The starting design was an antibody Fv set against a DUF4402 domain-containing protein from Gammaproteobacteria.

Target sequence: MSIQFSSGLRDHLLISGSFKSALDGGVIRIYAGTMPATANADSSSLTVLCTISLDATGTGLTWGSTVTAGILSKNTAEVWRGLIANTGTATFFRFMAISDTGAASTTDKRVQGTIGLVGADLNFSNVNLVAGDYRVIGSLNVTLPMV

Starting design: VH: QVQLVQSGAEVKKPGSSVKVSCKASGGTLSNHPVSWVRQAPGQGLEWMGWIVASSGAANYAQKFQGRVIITADESSNTAYMELNSLKSEDTAVYYCAKELTKTLGGSEYYTYIGLGIWGQGTMVTVSS VL: DIVLTQTPLSLPVSLGDQASISCRSSQSHLPGNGYSNVHWYLQKPGQSPKLLIYKVSNRFSGVPDRFSGSGSGTDFTLKISRVEAEDLGVYFCSQLQEPDIITFGAGTKLELK

The two are predicted to dock like this:
Amino acid sequence: MSIQFSSGLRDHLLISGSFKSALDGGVIRIYAGTMPATANADSSSLTVLCTISLDATGTGLTWGSTVTAGILSKNTAEVWRGLIANTGTATFFRFMAISDTGAASTTDKRVQGTIGLVGADLNFSNVNLVAGDYRVIGSLNVTLPMV
Amino acid sequence: QVQLVQSGAEVKKPGSSVKVSCKASGGTLSNHPVSWVRQAPGQGLEWMGWIVASSGAANYAQKFQGRVIITADESSNTAYMELNSLKSEDTAVYYCAKELTKTLGGSEYYTYIGLGIWGQGTMVTVSS
Amino acid sequence: DIVLTQTPLSLPVSLGDQASISCRSSQSHLPGNGYSNVHWYLQKPGQSPKLLIYKVSNRFSGVPDRFSGSGSGTDFTLKISRVEAEDLGVYFCSQLQEPDIITFGAGTKLELK
């Protein structure tokens, strides 16, 4: 499964600016349940297990300022972590603005991908999250393929 | 073993500011929070906010939002708490305290153990 | 913010008594078993607080086994099976909520009758 971009993000990349300028200041929401078919689709009724922010402060995350071989990575100076709010099985994530409720939208800028043990867009060593513990995202990469 | 050593007692006038320091030794402040907690004479503990020294990210209790500034200098291994517009009710002992964590597996899972390392406290007296 | 209500505020005891201190959270969305971020601290006179119990029921390093914690949902309890003179002081519960906001209960003073 490939990482998905919302329509708002795709439009931004074509006419407004960069991936980094679209998404910096956002958070990662980790969900339980069935991943919506697209990043435009409503996720606001699904359970958010954990919100990843800068050092779990609620402060937005930034992407790295350099690209290597067409790959943009998380800012390596940052710790991307969150306090797990709800116990459950992580199935997918969205990188999205703090103010984005997850409602159906063609204008919000979102990245959506699967979570799993292996072969997912974001691999966790354990997908069973327990409320009160901390989750860290050590790496997250996006690319625009050459061919 | 990490130890936290705070700056000395201060006497301040109403309307002024105070800045208390908290220096770590025997380890670094690292990427885990250092909290500031105050205790007025005869009263309970009141969490003010915290900072992560490596990123400068900070968070504040609603009561202190706008009056407190928490900072850190990673190179000197020191956290700071500055409280502005002091009032007599700000007379208290101010503590810094460091979060302890326990890994649950790998670098990506851990749990919070709580504020396990405390500074000695700094008495701040606000009187006219 | 979550409010923690401790009862009693003062607990007079004789040495050797069992003591029980209650902490009630204003919200139930925190986990209520051994994974909940509800902690207990003891502050002896003239000292900084010291961590006693973390995540409801886990004793911190060096804490005697006469201390035990329990609870779930909104209700949490610290018990001391046989109070010793070194146990006198003020006990605080605390909790962590997202985003990393810490709150304390008002404290319970454990003191001799």

The heavy-chain CDR-H3 loop lay along a target strand, with E108 and Y110 pairing backbone to backbone with the target's V136 and Y134. CDR-H1 reached target R81, CDR-H2 rested near target D55 and T57, and the light chain closed around target G132, D133 and Y134. Numbering runs sequentially along each chain.

All structures and binding outcomes here are computer predictions, not measurements. Each step mutated the template, meaning the best design up to that point.

## Step 1: An arginine in CDR-H3

The mutations were heavy-chain S55→T/E108→R and light-chain Y35→F/P99→L. S55 had hydrogen-bonded to target D55, and E108 to target V136. Y35 grazed target A131 and G132, and P99 the loop around target T57.

The way I see it, this set was a large loss for predicted binding. No reliable pose emerged. The charge reversal near target R135 was one suspect, but any of the mutations could have contributed.

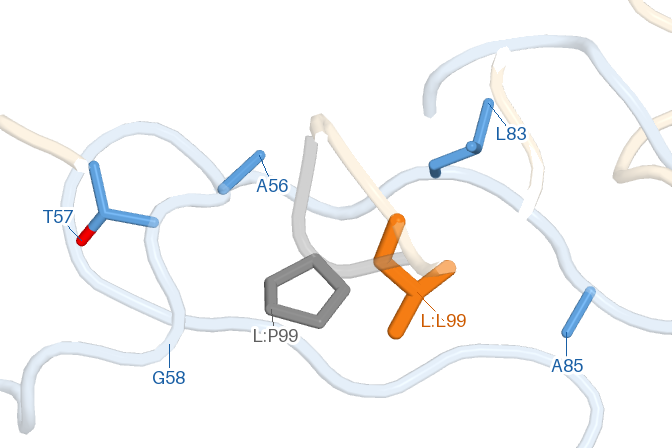
Light-chain P99→L overlaid on the template's pose, with the old side chain gray, the new one orange, and target residues including A56, T57 and G58 blue. Throughout, dashed lines are the polar contacts of just the one model drawn; the text follows the consensus of the predictions, so the two can differ.

## Step 2: Moving tyrosines around

Next came heavy-chain A57→Y/Y109→D and light-chain E98→Y/D100→P. A57 had rested on target L54 and Y109 on target N126. E98 brushed target L83, while D100 hydrogen-bonded to target Y134.

Introducing these gave a steep decline in modelled binding, and the antibody could not be placed with confidence. Losing an aromatic ring at 109 and a hydrogen-bonding side chain at 100 may both have hurt.

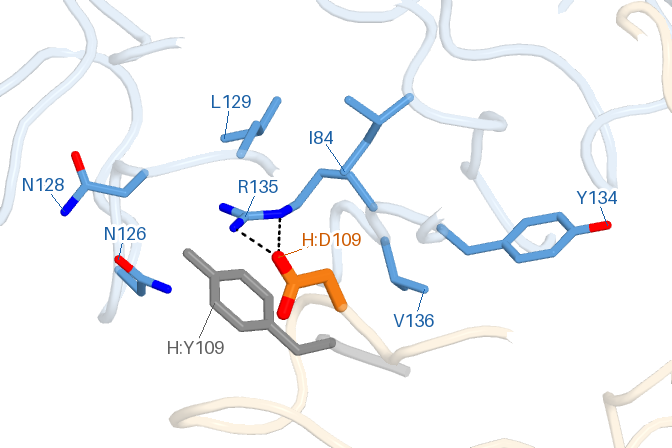
Heavy-chain Y109→D among target I84, N126 and L129.

## Step 3: Heavy-chain positions 50 and 108

Heavy-chain W50→Q/E108→R replaced a tryptophan lying against target T57 and the glutamate paired with target V136.

The variant was predicted to lose much of its affinity, and it had no dependable pose. E108→R had now featured in two poor results, though removing the broad tryptophan surface could also explain this one.

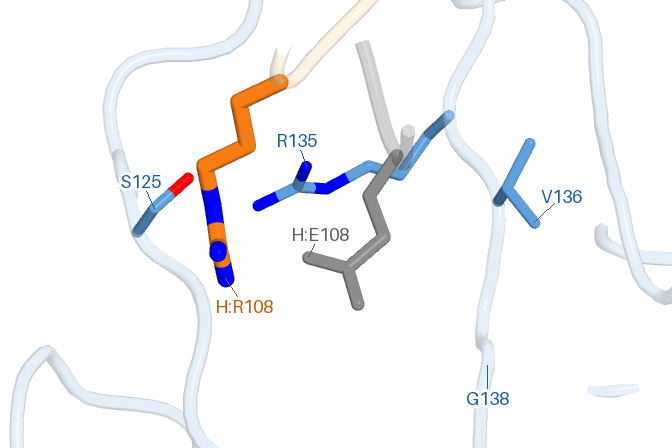
Heavy-chain E108→R overlaid on the template's pose, near target S125, R135 and V136.

## Step 4: A lysine in CDR-H2

This step combined heavy-chain A57→K/L104→P with light-chain Y35→L. A57 had contacted target L54, L104 leaned on target D133, and Y35 skimmed target A131 and G132.

The likely effect was that binding got neither stronger nor weaker, so the template stayed. K57 lay against target T57 and hydrogen-bonded to target T59, P104 made no lasting contact, and L35 remained peripheral. Heavy-chain E108 gained contacts with target S125 and R135, while heavy-chain N31 and H32 lost their bonds to target R81. The gains and losses plausibly cancelled.

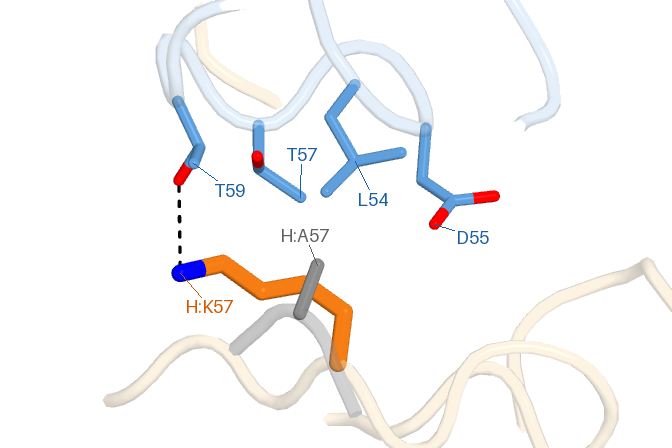
Heavy-chain A57→K beside target L54, D55, T57 and T59.

## Step 5: Larger rings in the heavy chain

Heavy-chain P33→W/T111→Y came with light-chain E98→N. T111 had hydrogen-bonded to target D133, whereas P33 only just reached target R81, and E98 target L83.

I read this as a loss for predicted binding. With no trustworthy pose, I can only suggest that the large rings crowded the interface.

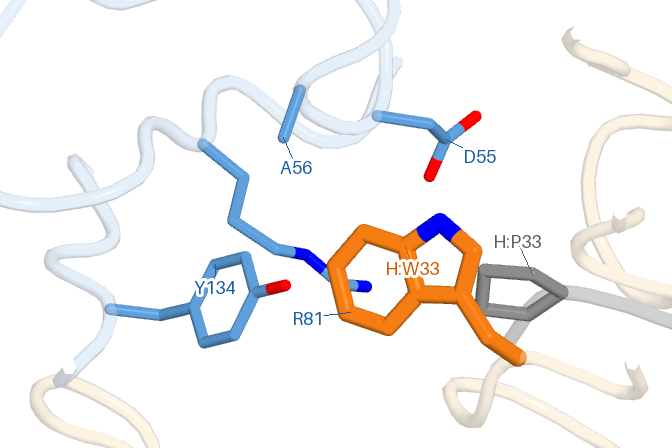
Heavy-chain P33→W near target D55, R81 and Y134.

## Step 6: A methyl added, a ring removed

Heavy-chain S55→T was paired with light-chain Y35→G. The serine had bonded to target D55, and the tyrosine lightly touched target A131 and G132.

Introducing the pair gave an improvement in computed binding, and it became the template. T55 kept the hydrogen bond and added packing against target V79, as threonine's extra methyl allows. G35 made only glancing contact. Heavy-chain Y109 reached target L129, and light-chain D100 formed a salt bridge with target R81, while heavy-chain N31 and H32 lost their hold on the target. The new packing and charge pairing may explain the gain, but neither mutation was tested alone.

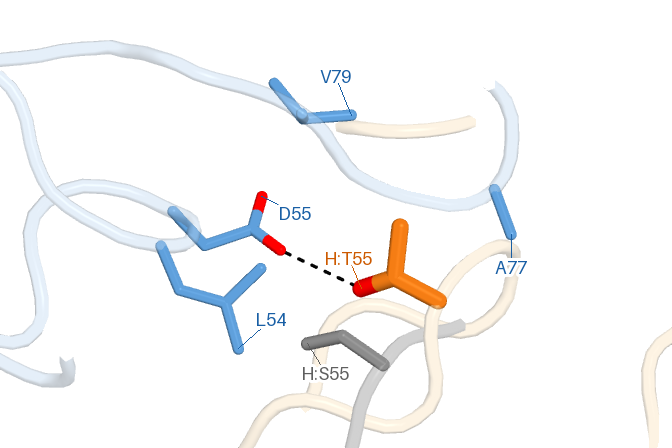
Heavy-chain S55→T beside target D55 and V79.

## Step 7: Serine and aspartate

The mutations were heavy-chain T111→S and light-chain G32→D. T111 had bonded to target D133, and the backbone of G32 to target A85 and N86.

This variant was expected to lose a great deal of affinity, and its placement was uncertain. Serine retains a hydroxyl, so I suspect the glycine replacement, which added bulk and charge where the backbones came close.

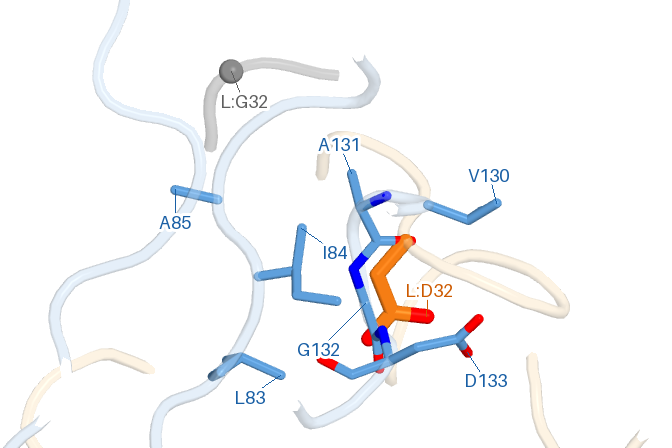
Light-chain G32→D overlaid on the template's pose, near target I84, A85 and A131.

## Step 8: Nonpolar swaps in both chains

Heavy-chain V52→A/E108→F joined light-chain L96→F/E98→V. V52 had sat against target D55 and L96 against target Y134, with E98 grazing target L83. E108 now had a salt bridge to target R135 as well as its backbone pairing.

The predicted effect was that binding got much weaker. No convincing complex formed. Phenylalanine cannot make that salt bridge, and resizing two packing residues may have added to the cost.

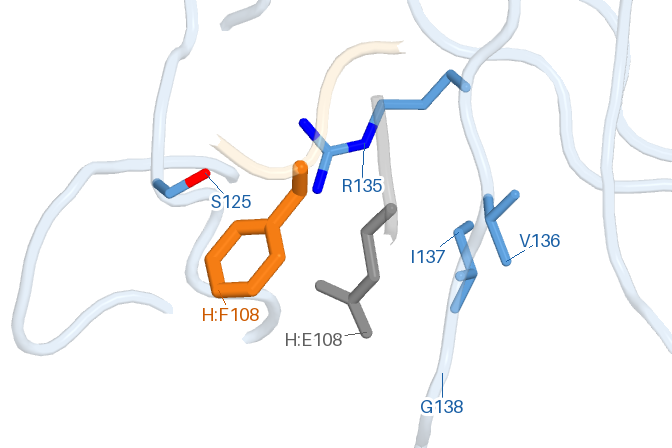
Heavy-chain E108→F overlaid on the template's pose, near target S125, R135 and V136.

## Step 9: Trading prolines

This step made heavy-chain G106→S/S107→P and light-chain P31→D. G106 had no consistent target contact, S107 brushed target V136, and P31 skimmed target A85, N86 and A131.

As I see it, this was a gain for predicted binding, and all three mutations entered the template. S106 hydrogen-bonded to target S125, P107 still brushed V136, and D31 had no stable target partner. Heavy-chain L104 settled against target D133, although heavy-chain V52 lost its packing and E108 its salt bridge. The new bond and a stiffer CDR-H3 are plausible reasons, but their effects were not separated.

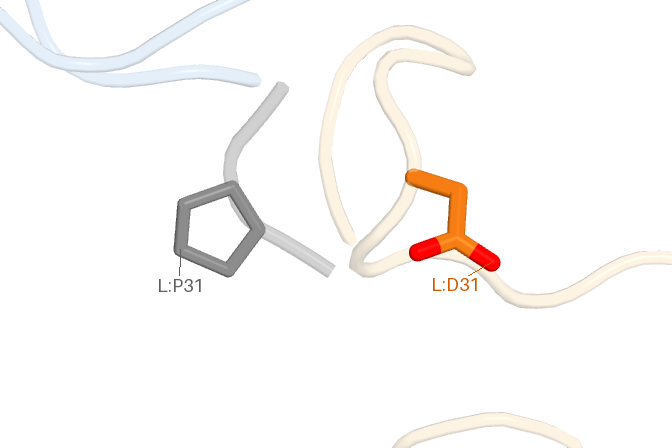
Light-chain P31→D, with the old binder overlaid on the new pose and no target residue close enough to draw.

## Step 10: Along CDR-H3

Heavy-chain L104→W/P107→T/Y110→L altered residues touching target D133, V136 and Y134, respectively. Y110 had also packed against target V136 and hydrogen-bonded to target R81.

Introducing them brought a sharp decline in predicted binding, with no credible pose. Leucine lacks both the ring and the hydroxyl of Y110, making that swap a reasonable suspect.

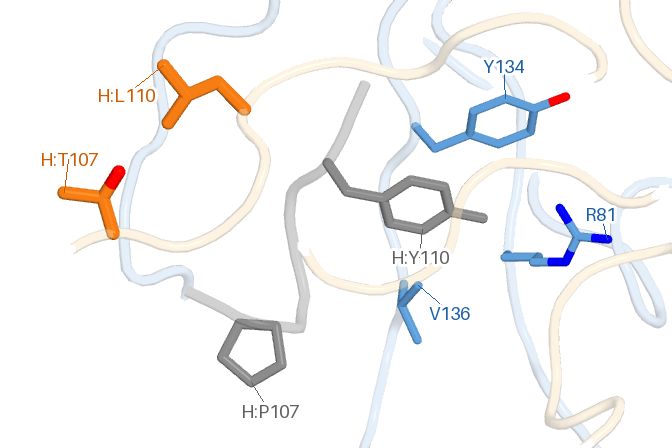
Heavy-chain Y110→L/P107→T overlaid on the template's pose, with target R81, Y134 and V136.

## Step 11: Around target G132 and D133

Heavy-chain Y109→D/T111→S accompanied light-chain G35→A/N37→W. Y109 had by now nestled against target I84, N126, L129 and D133, bonding to the backbone of N128 and V130. T111 bonded to target D133, and N37 to the backbone of target G132, which G35 grazed.

The variant was predicted to lose affinity heavily, and its contacts could not be assigned. Aspartate probably could not fill the tyrosine's place and may have been repelled by target D133. Tryptophan at 37 may also have been too bulky.

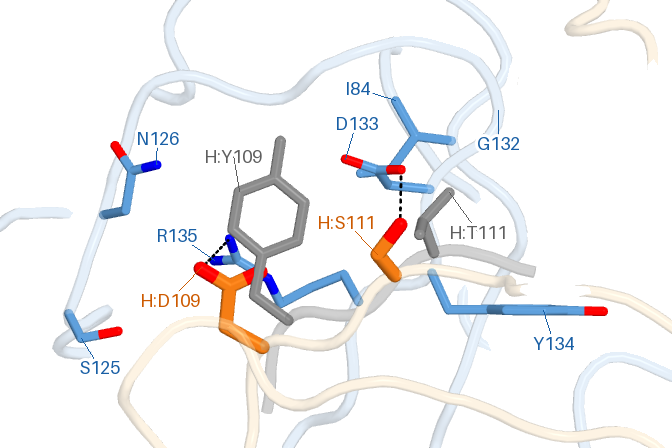
Heavy-chain Y109→D/T111→S near target I84, N126 and D133.

## Step 12: Trimming side chains and adding charges

Next were heavy-chain N59→R/E108→G/Y109→V and light-chain G35→D. N59 had lightly touched target T57, and G35 the region around target A131. E108 lay along target V136, and Y109 occupied the patch by target I84 and N126.

The likely effect was far weaker binding. The model found no firm pose. Shrinking two neighbouring CDR-H3 residues may have removed packing and loosened the strand pairing.

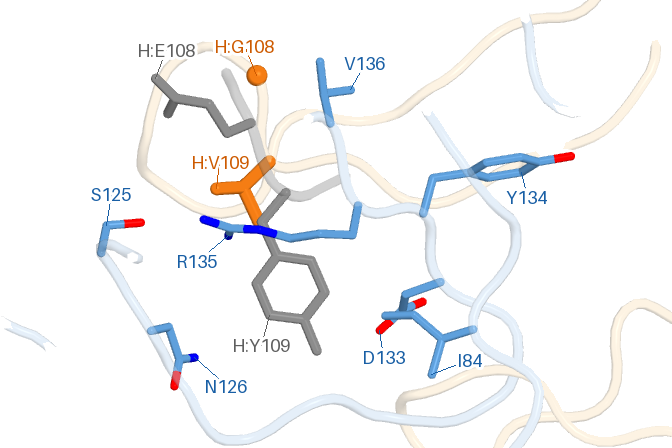
Heavy-chain E108→G/Y109→V overlaid on the template's pose, near target I84, N126, R135 and V136.

## Step 13: Methionine and asparagine in CDR-L3

Light-chain L96→M/D100→N changed two residues resting on target Y134. D100 also hydrogen-bonded to that tyrosine and held the salt bridge to target R81.

To my eye, this was a loss for modelled binding. M96 kept its contact and added target L83, while N100 bonded to target Y134 and the backbone of A56. Heavy-chain N31, H32 and V52 regained contacts too. The salt bridge was gone, however, suggesting that the charge mattered more than these additions.

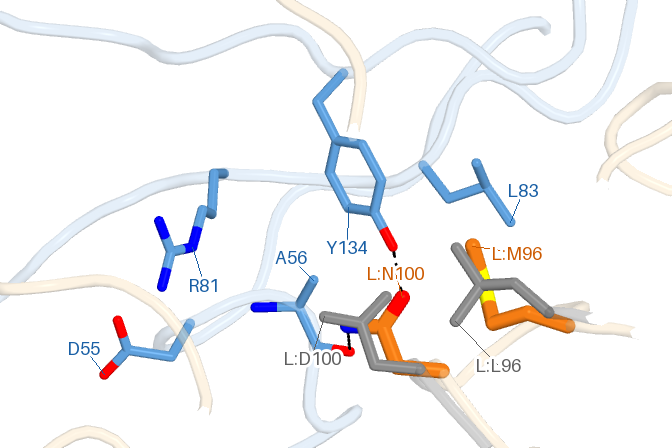
Light-chain L96→M/D100→N among target A56, R81, L83 and Y134.

## Step 14: A run of tyrosines

Heavy-chain P107→Y/E108→Y/T111→N came with light-chain G32→L. P107 had grazed target V136, E108 paired with it, T111 bonded to target D133, and G32 skimmed target A85 and N86.

Introducing this set produced a large decline in expected binding and left the pose unresolved. Every replacement was larger than the original, so crowding is one possible cause.

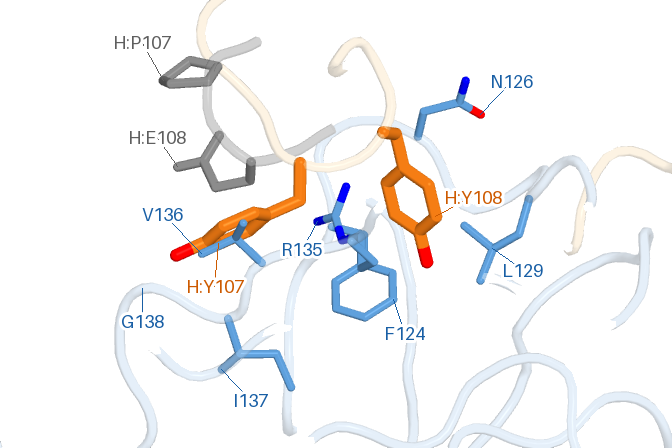
Heavy-chain P107→Y/E108→Y overlaid on the template's pose, near target N126, R135 and V136.

## Step 15: A tryptophan in CDR-L3

Light-chain P99→N/D100→W replaced a proline sitting on target T57 and the aspartate linking target R81 and Y134.

This variant was computed to lose a lot of affinity. N99 kept the T57 contact and bonded to its backbone, and W100 lay against target D55, R81 and Y134. But position 100 lost its salt bridge and hydrogen bond, and light-chain L96 came off target Y134. As in step 13, extra contact apparently could not replace the negative charge.

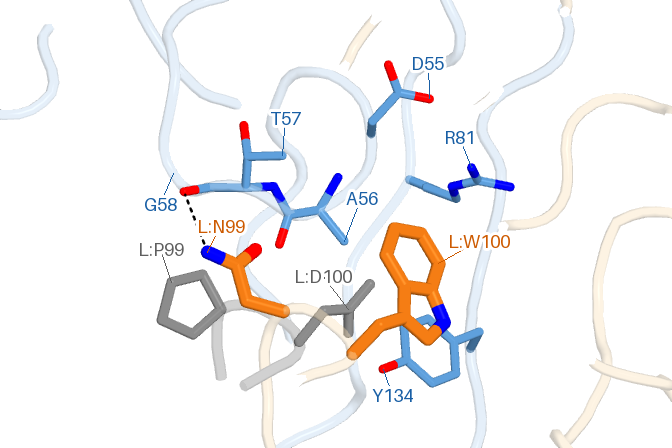
Light-chain P99→N/D100→W near target D55, T57, R81 and Y134.

## Step 16: Tyrosine to tryptophan

Heavy-chain N59→L/Y109→W joined light-chain G32→S/E98→L. Y109 had combined packing with bonds to the target backbone at N128 and V130. N59, G32 and E98 made slight contacts near target T57, A85 and L83, respectively.

The predicted effect was much weaker binding, without a reliable pose. Aromatic character alone may not suffice at 109, since tryptophan has a different shape and no hydroxyl, though the other mutations cloud that reading.

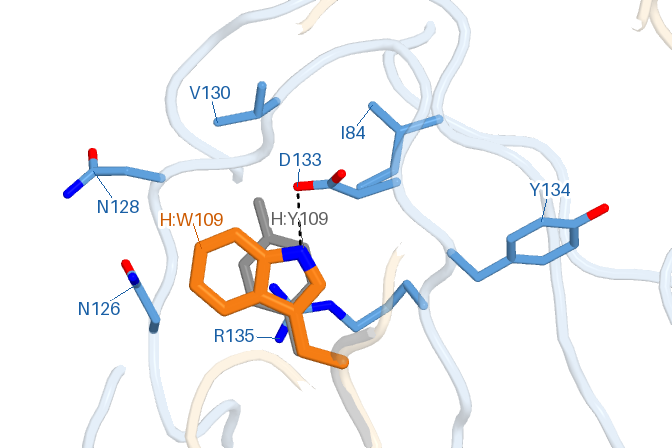
Heavy-chain Y109→W among target I84, N126, N128 and V130.

## Step 17: Branched side chains at the margins

The mutations were heavy-chain V52→I/A58→T/T101→V and light-chain Q97→T. V52 had grazed target D55 and R81, A58 target T57, and Q97 target L83. T101 had no persistent target contact.

The way I see it, this was a large gain for predicted binding, and it became the template. The new residues stayed just as peripheral. Elsewhere, heavy-chain T111 packed against target D133, heavy-chain Y112 bonded to target R81, and light-chain D100 reached target A56. Heavy-chain T55 lost its bond to target D55, and Y109 its contact with target L129. These shifts do not readily explain so large a gain. Perhaps the β-branched replacements helped shape the loops.

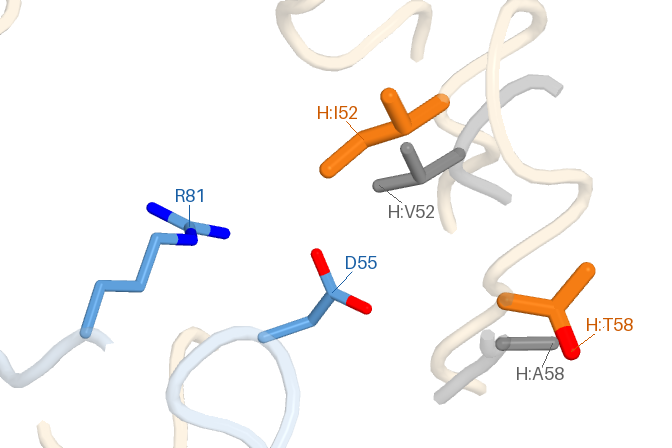
Heavy-chain V52→I/A58→T near target D55 and R81.

## What this target wants

The best design came from step 17. It carried heavy-chain V52→I/S55→T/A58→T/T101→V/G106→S/S107→P and light-chain P31→D/Y35→G/Q97→T. Its interface was confidently modelled, and its predicted binding was far better than at the start.

Final design: VH: QVQLVQSGAEVKKPGSSVKVSCKASGGTLSNHPVSWVRQAPGQGLEWMGWIIASTGATNYAQKFQGRVIITADESSNTAYMELNSLKSEDTAVYYCAKELVKTLGSPEYYTYIGLGIWGQGTMVTVSS VL: DIVLTQTPLSLPVSLGDQASISCRSSQSHLDGNGGSNVHWYLQKPGQSPKLLIYKVSNRFSGVPDRFSGSGSGTDFTLKISRVEAEDLGVYFCSQLTEPDIITFGAGTKLELK

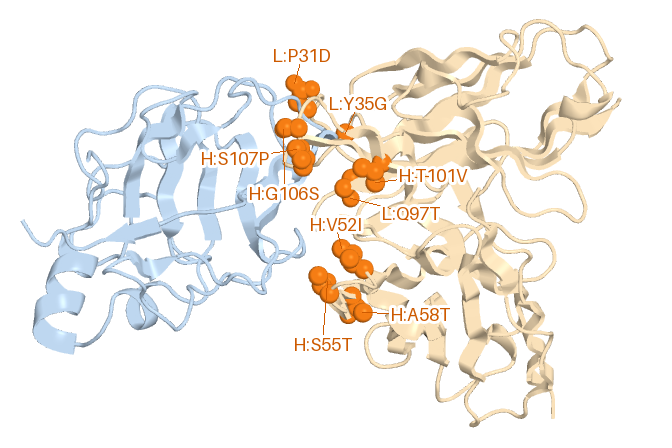
The whole final complex, with the target pale blue, the binder pale orange, and side chains that differ from the start as orange spheres.

The predictions favored a CDR-H3 that pairs with the target strand from Y134 to V136. On the heavy chain, that meant glutamate at 108, tyrosines at 109, 110 and 112 for both packing and hydrogen bonds, and threonine at 111 facing target D133. On the light chain, they favored complementary charges, with D100 against target R81 and K55 against target D133. Light-chain N37 bonded to target G132, L96 packed against target Y134, and G32 lay close to target A85.

Every variant that altered heavy-chain 108 to 111, or light-chain 32 or 100, fared worse, although always alongside other mutations. The predictions therefore argue against removing those acids, swapping those tyrosines or adding bulk at close contacts. They favor keeping that core and adjusting its surroundings, mostly with small or β-branched side chains.